Designing a minibinder against an autophagy-related protein

The surface our binder covers on its target, a eukaryotic autophagy-related protein, runs along an exposed strand and over the neighbouring helices. It mixes hydrophobic side chains with lysines and arginines.

Here is the target: MTKSSFKIEHDFEKRRAEAARIRGKYPDRIPVIVEKAERSDIPNIDKKKYLVPADLTVGQFIYVIRKRIKLIAEKAIFIFVDGVLPPTGAIMSTIYDEKKDEDGFLYVTYSGENTFG

And here is the starting binder, 93 residues long: MRVSKKKRELAEKIKEYVIENGDVEELANEGISDFDVSSVLKEMGMEKIDVLLYFERDEDGKITLSILLIEPDEDEDDEDEDITKVTFKDINQ

The predicted pose of the binder on its target:
């Protein structure tokens, strides 16, 4: 399992406190960390931490990521949660409730490939 | 802290602009659009916001537009990106 750079840069107690702060201040948002898969040739994202509306779909969130990395329309992008591709129609808050980390963040990895290989 | 009323006003103006200046049927065939709405952002002084237009067509041919507004959370903890979603149904009159 690839360790998140966000987890490397911030200890658990600080991450937990920050996720709790966000959930307390913005109860209609879920806190999401977005990071590039290490071996992917896709552009890096400038900002990792996103406050995501509870009703946003995975497909809509993929488009947010595409916009932020300025990915050209013909290039594919995939997102992974716990190494699994969520359905594009899935609701982000449902994924958050099931897959959030112990620190309170949902970790999302993006890649130009749907496999590592 | 951002005022969500102003974002609602922006989304309304963007929707109106898209209907008046775009081909909604063609845009809906694309699904996701980078149709240029920068003039609306300039008019409202909100040029730092990134905008995504997300179109869906149901089986009756009715078109729904979801406008995604992406901006930095400008509070003292401003490393966050905040996403706002505003949805308008049945825009192809």

The binder's third strand pairs with the target's backbone at K49 and L51. Its first two strands lie against the target helix running through Q60 to R68, and an acidic loop reaches toward the target's K25 and Y26. All the structures and binding effects we will discuss are predicted by computer, and none has been measured in a laboratory. Each design adds mutations to the best binder so far, which we call the working design, and is compared with it.

1. We begin with D77V, at a loop aspartate that has no steady contact with the target. The mutation is predicted to be tolerated, with essentially no change. Valine finds no lasting partner either, which probably explains the indifference. We carry forward only improvements, so D77 stays.

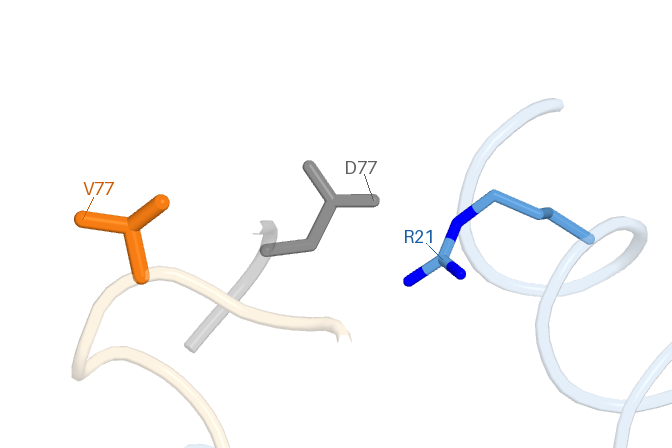
D77V is shown near target R21, with the old side chain gray, the new one orange and target residues blue. These views use one predicted model apiece and draw its polar contacts as dashes; only those that persist from model to model count as bonds in the text.

2. K85E reverses a charge on the third strand, where the lysine rests against target D55 and hydrogen bonds to its backbone and to target Q60. This is predicted to be severely damaging. The binder can no longer be placed reliably, so we have no new contacts to read. Plausibly, glutamate both forfeits those hydrogen bonds and repels D55.

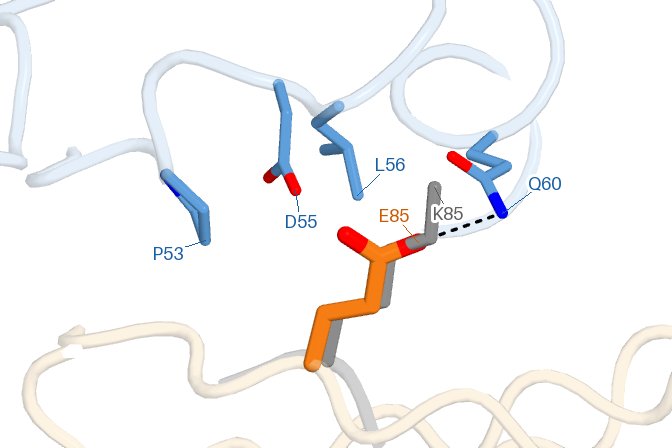
K85E is shown with target P53, D55, L56 and Q60.

3. Next is I83W, on the same strand. The isoleucine sits among target P53, F61 and V64, while its backbone hydrogen bonds to target R29 and L51. Tryptophan is predicted to be highly damaging. It keeps those contacts and also reaches target Y50, V52, L56 and I65, but elsewhere binder D50, Y54 and D73 lose their links to target R68, Y63 and Y26, respectively. The large ring may fit only by shifting the rest of the binder.

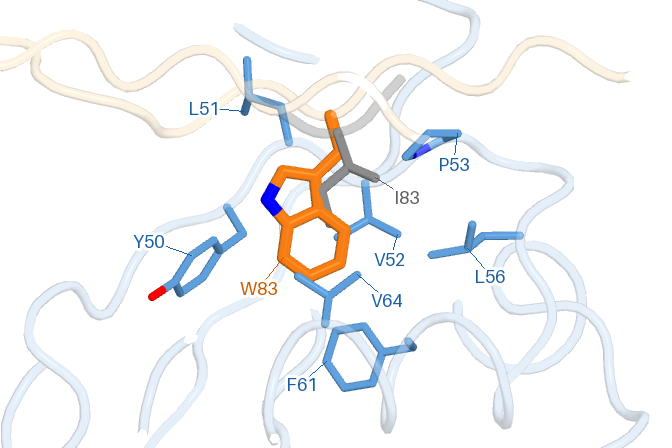
I83W appears among target Y50, V52, P53, L56, F61 and V64.

4. M1F/I83Q changes the binder's first residue, which has no stable partner, along with that isoleucine in its hydrophobic pocket. Together they are predicted to be severely damaging, and no dependable model of the complex emerges. Burying a polar amide is the likelier cost, though we cannot separate the two mutations.

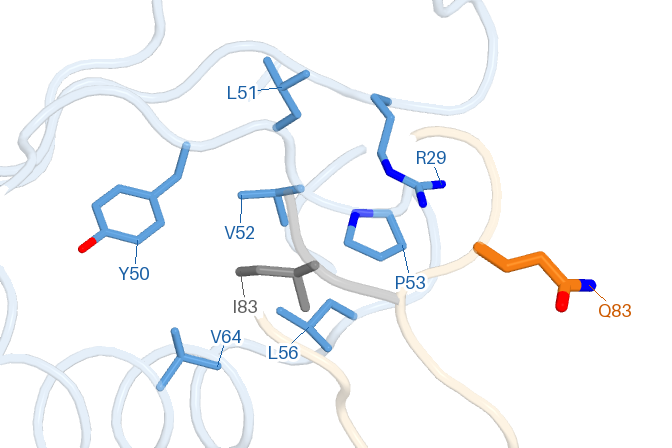
I83Q is overlaid on the working design's pose, near target R29, L51, P53 and V64.

5. Now consider D80E/I83M. Binder D80, in the acidic loop, forms a salt bridge with target K49 but lies near the like charge of target E18, while I83 occupies the pocket. The pair is predicted to be tolerated, leaving us level. E80 adds a salt bridge to target R21, yet remains close to E18. Methionine keeps the isoleucine's contacts and adds target Y50 and V52, suggesting that a flexible hydrophobic chain of similar size can fit.

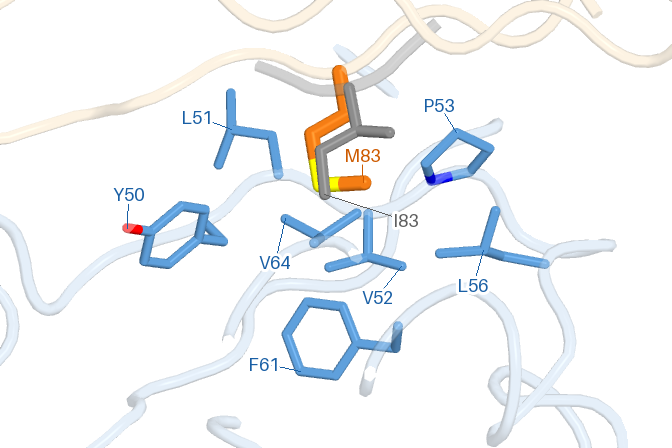
I83M is drawn with target Y50, V52, P53, F61 and V64.

6. D75G/E81H replaces two acids. In the loop, D75 makes a salt bridge with target K25 and a hydrogen bond with Y26; on the third strand, E81 bridges to target K47 and R68 and lies against Y50. The prediction is strongly damaging. Glycine holds nothing steadily, and histidine, though still touching K47 and bonded to the target strand, makes neither salt bridge. Lost charge pairing is a reasonable explanation, with each mutation's share unknown.

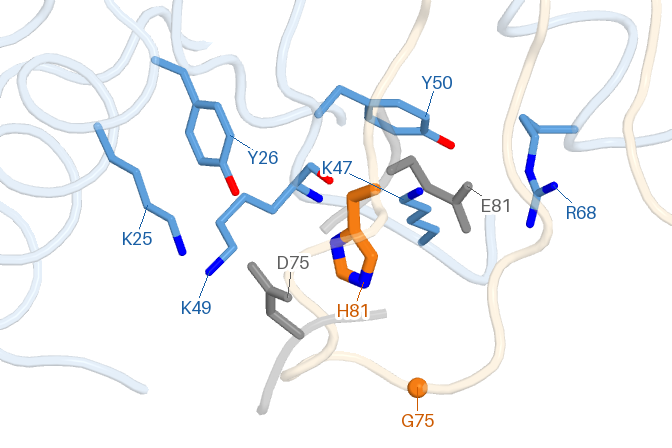
D75G and E81H are shown with target K25, Y26, K47, K49, Y50 and R68.

7. With I83A, the side chain facing target P53, F61 and V64 becomes a single methyl group. This is predicted to be severely damaging, and the binder's position becomes uncertain. Alanine presumably leaves too much of the pocket empty.

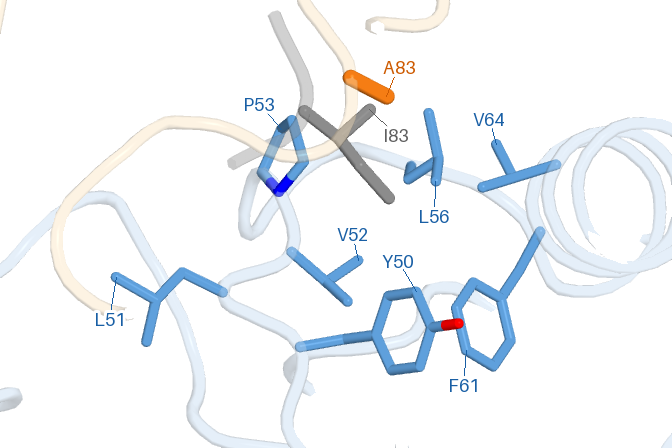
I83A appears with target Y50, L51, P53, F61 and V64.

8. Moving to the second strand, S66H alters a serine that only grazes target Q60. Histidine is predicted to be tolerated, with no real gain. It too just brushes Q60, so the extra bulk seems to find little to engage.

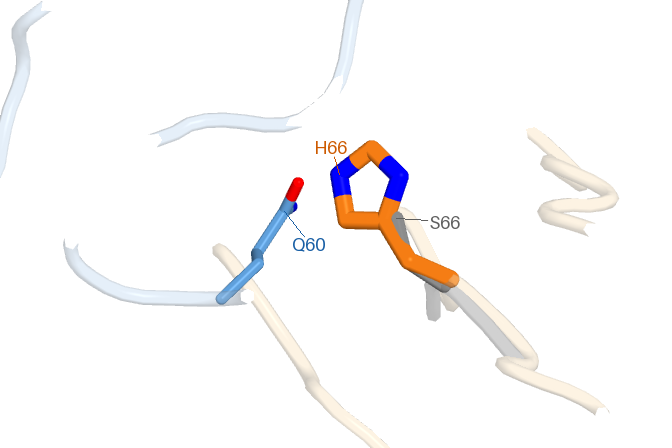
S66H is shown beside target Q60.

9. D50F/E79P acts in two places. On the first strand, D50 lies against target K67 and forms a salt bridge with R68; in the loop, E79 skims target K47 and K49. The combination is predicted to be damaging. Phenylalanine touches K67 and R68 without pairing charges, and proline hardly meets K47. Among other shifts, binder D34 gains a salt bridge to target K67, while binder E81 loses its bridge to K47. The cost could come from the missing charge, a stiffer loop, or both.

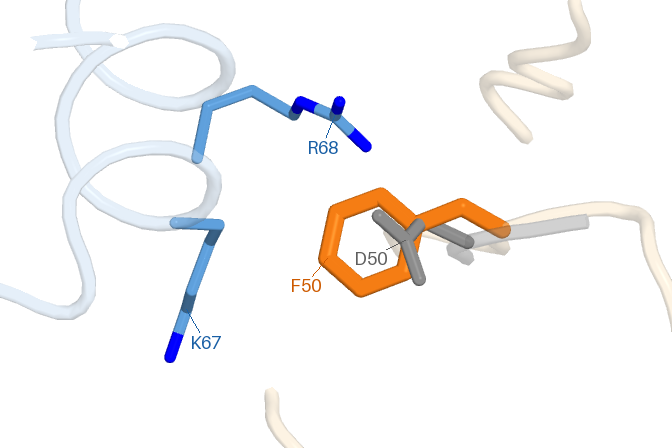
D50F is drawn with target K67 and R68.

10. E79Q changes only that loop glutamate, with its faint contacts to target K47 and K49. The predicted effect is neutral. Glutamine stays at the fringe of target K47, K48 and K49, so this particular charge appears dispensable.

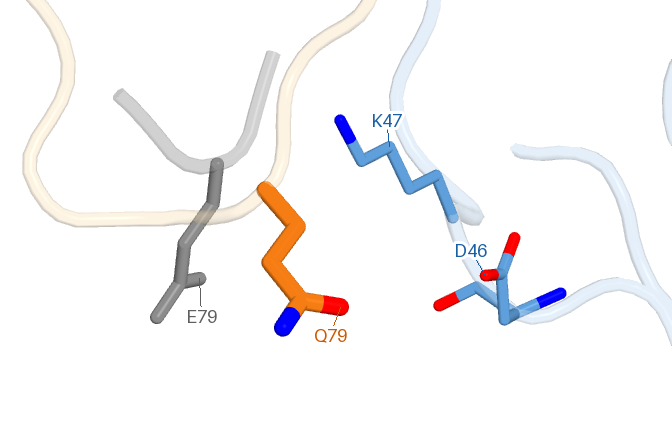
E79Q appears near target D46 and K47.

11. E56Q makes the same exchange on the first strand, where the glutamate scarcely reaches target Q60. It is predicted to be tolerated, without benefit. Glutamine has no persistent contact, implying that the original one contributes little.

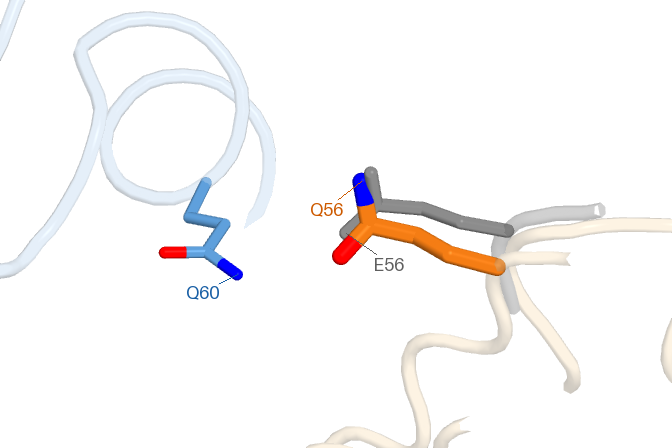
E56Q is shown with target Q60.

12. Back on the third strand, D82S replaces an aspartate that forms a salt bridge with target R29. Serine is predicted to be tolerated, matching the working design. It hydrogen bonds to the same arginine, which may make up for the lost bridge.

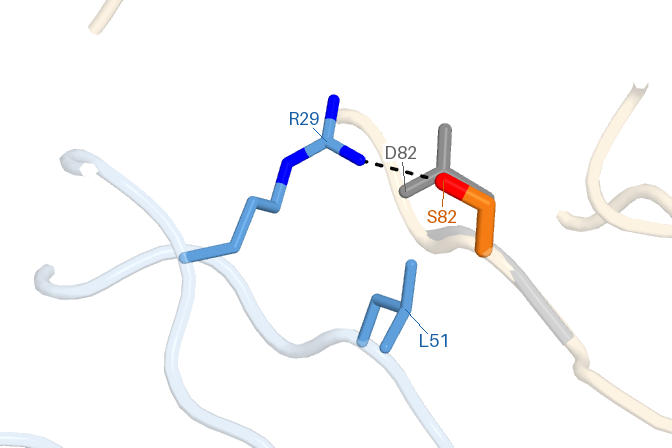
D82S is drawn beside target R29 and L51.

13. I83R puts arginine where isoleucine meets target P53, F61 and V64. Here the prediction is severely damaging, with no trustworthy arrangement of the two chains. A charged group is expensive to remove from water, and this hydrophobic pocket probably offers nothing in return.

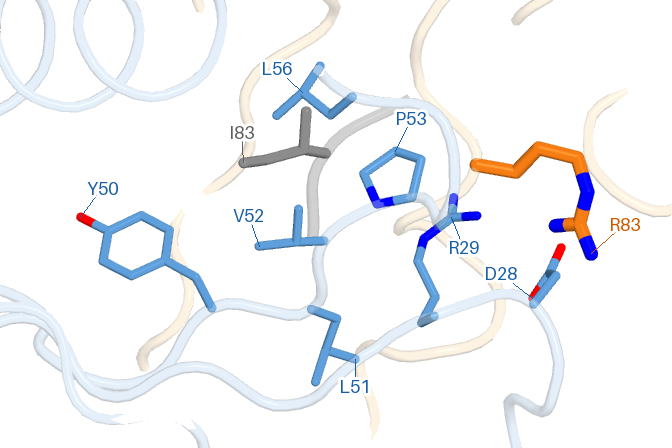
I83R is overlaid on the working design's pose, near target D28, R29, L51 and P53.

14. Next door, T84V swaps a hydroxyl for a methyl on a threonine that hydrogen bonds to target R29. The mutation is predicted to be tolerated, changing little. Valine only glances off R29, and binder E76 comes near the like charge of target E18. Apparently that hydrogen bond is not essential.

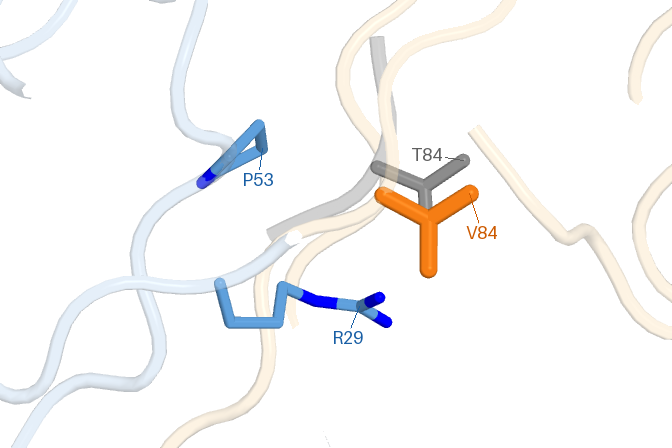
T84V appears with target R29 and P53.

15. D50Y/I83M alters both the aspartate facing target K67 and R68 and the isoleucine in the pocket. This design is predicted to be highly damaging. Tyrosine leans on R68 without a salt bridge, while methionine touches target V52, P53 and V64 but loses F61 and the backbone bond to L51. Binder D34 again gains a bridge to K67, and binder E81 loses its bridge to target K47. Since I83M is tolerated in design 5, suspicion falls on D50Y or the combination.

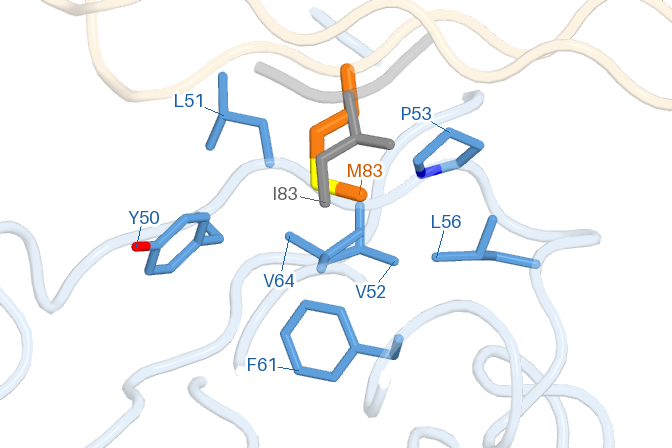
I83M is shown among target L51, V52, P53, F61 and V64.

16. I32V trims one carbon from a loop residue resting on target Y63. It is predicted to be advantageous, and this becomes our working design. Valine still contacts Y63, and binder D73 now touches target L51. The smaller side chain may let the binder settle differently, but the contacts do not clearly explain the gain.

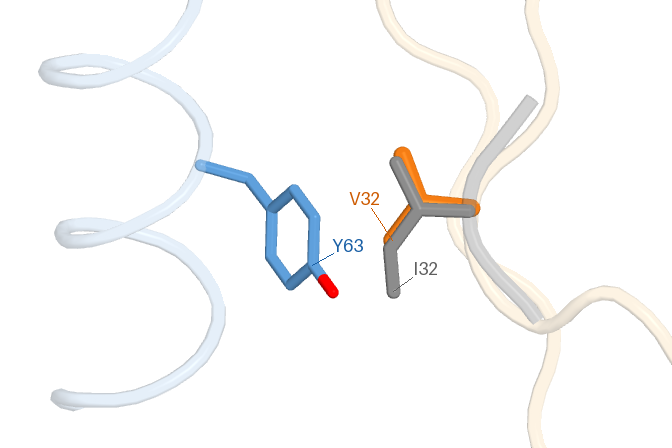
I32V is drawn against target Y63.

17. On that background comes M1Q/Y54F. The methionine has no regular partner, and Y54, on the first strand, lies against target Q60 and Y63. The pair is predicted to be advantageous, so both join the working design. Q1 now meets target R29 and P53, F54 keeps the tyrosine's partners, and binder K85 stops packing against Q60. Either the new terminal contact or the removal of a hydroxyl from a packed surface could be responsible.

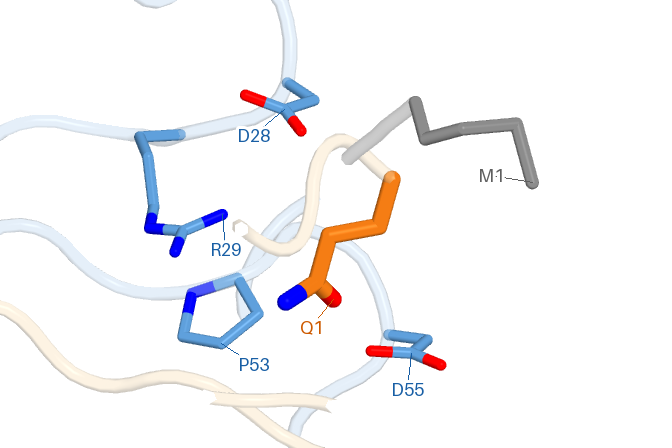
M1Q appears near target D28, R29, P53 and D55, with the old binder overlaid on the new pose.

18. D80F takes us back to the loop aspartate, which in the working design forms salt bridges with target R21 and K49 and sits close to E18. Phenylalanine is predicted to be advantageous, and we keep it. The ring nestles among target E18, I22, K49, Y50, L51 and F105, while binder I83 gains contact with Y50. Filling this largely hydrophobic pocket and relieving the repulsion from E18 probably outweigh the lost bridges. The glutamate in design 5 does neither.

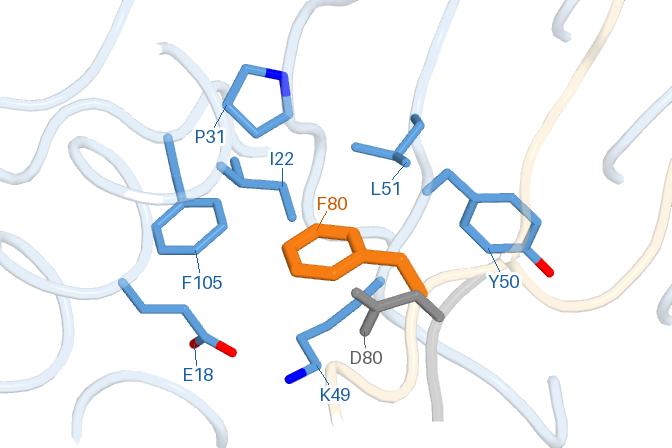
D80F is shown with target E18, I22, P31, K49, Y50, L51 and F105.

The best design overall thus carries M1Q/I32V/Y54F/D80F and is predicted to be far better than the start, with a confidently modelled interface.

Its sequence is: QRVSKKKRELAEKIKEYVIENGDVEELANEGVSDFDVSSVLKEMGMEKIDVLLFFERDEDGKITLSILLIEPDEDEDDEFEDITKVTFKDINQ

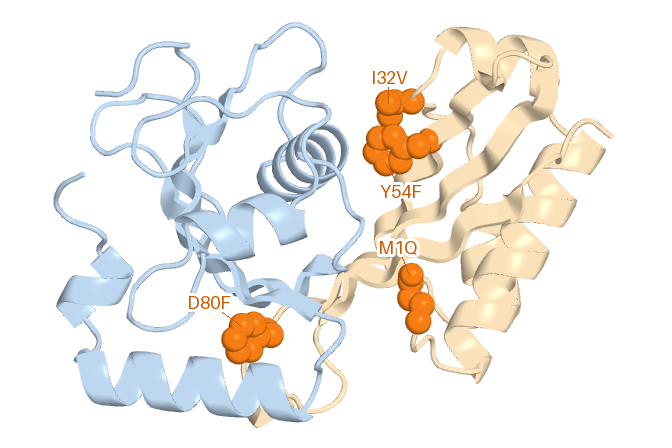
The whole final complex has the target in pale blue, the binder in pale orange and the side chains that differ from the start as orange spheres.

So what does this target want? The predictions favor a strand paired with target K49 and L51, with a hydrophobic anchor on either side. At binder position 80, they prefer an aromatic ring to an acid, reaching toward target I22 and F105. At position 83, they favor a medium-sized hydrophobic side chain: isoleucine serves, methionine is accepted in one of two combinations, and tiny, bulky, polar or charged replacements are best avoided.

Around those anchors, the predictions favor keeping binder K85 beside target D55 and avoiding an acid there. They also support acids at binder positions 50, 75 and 81, facing target K25, K47 and R68, although that evidence comes from paired mutations. Against target Y63, the preferred binder has V32 and F54. The latter shares its credit with Q1, whose contacts do not persist in the final model. Binder positions 56, 66, 77, 82 and 84 accept the substitutions tried, and position 79 accepts glutamine, so the predicted binding seems to rest mainly on well-fitted anchors and matched charges around them.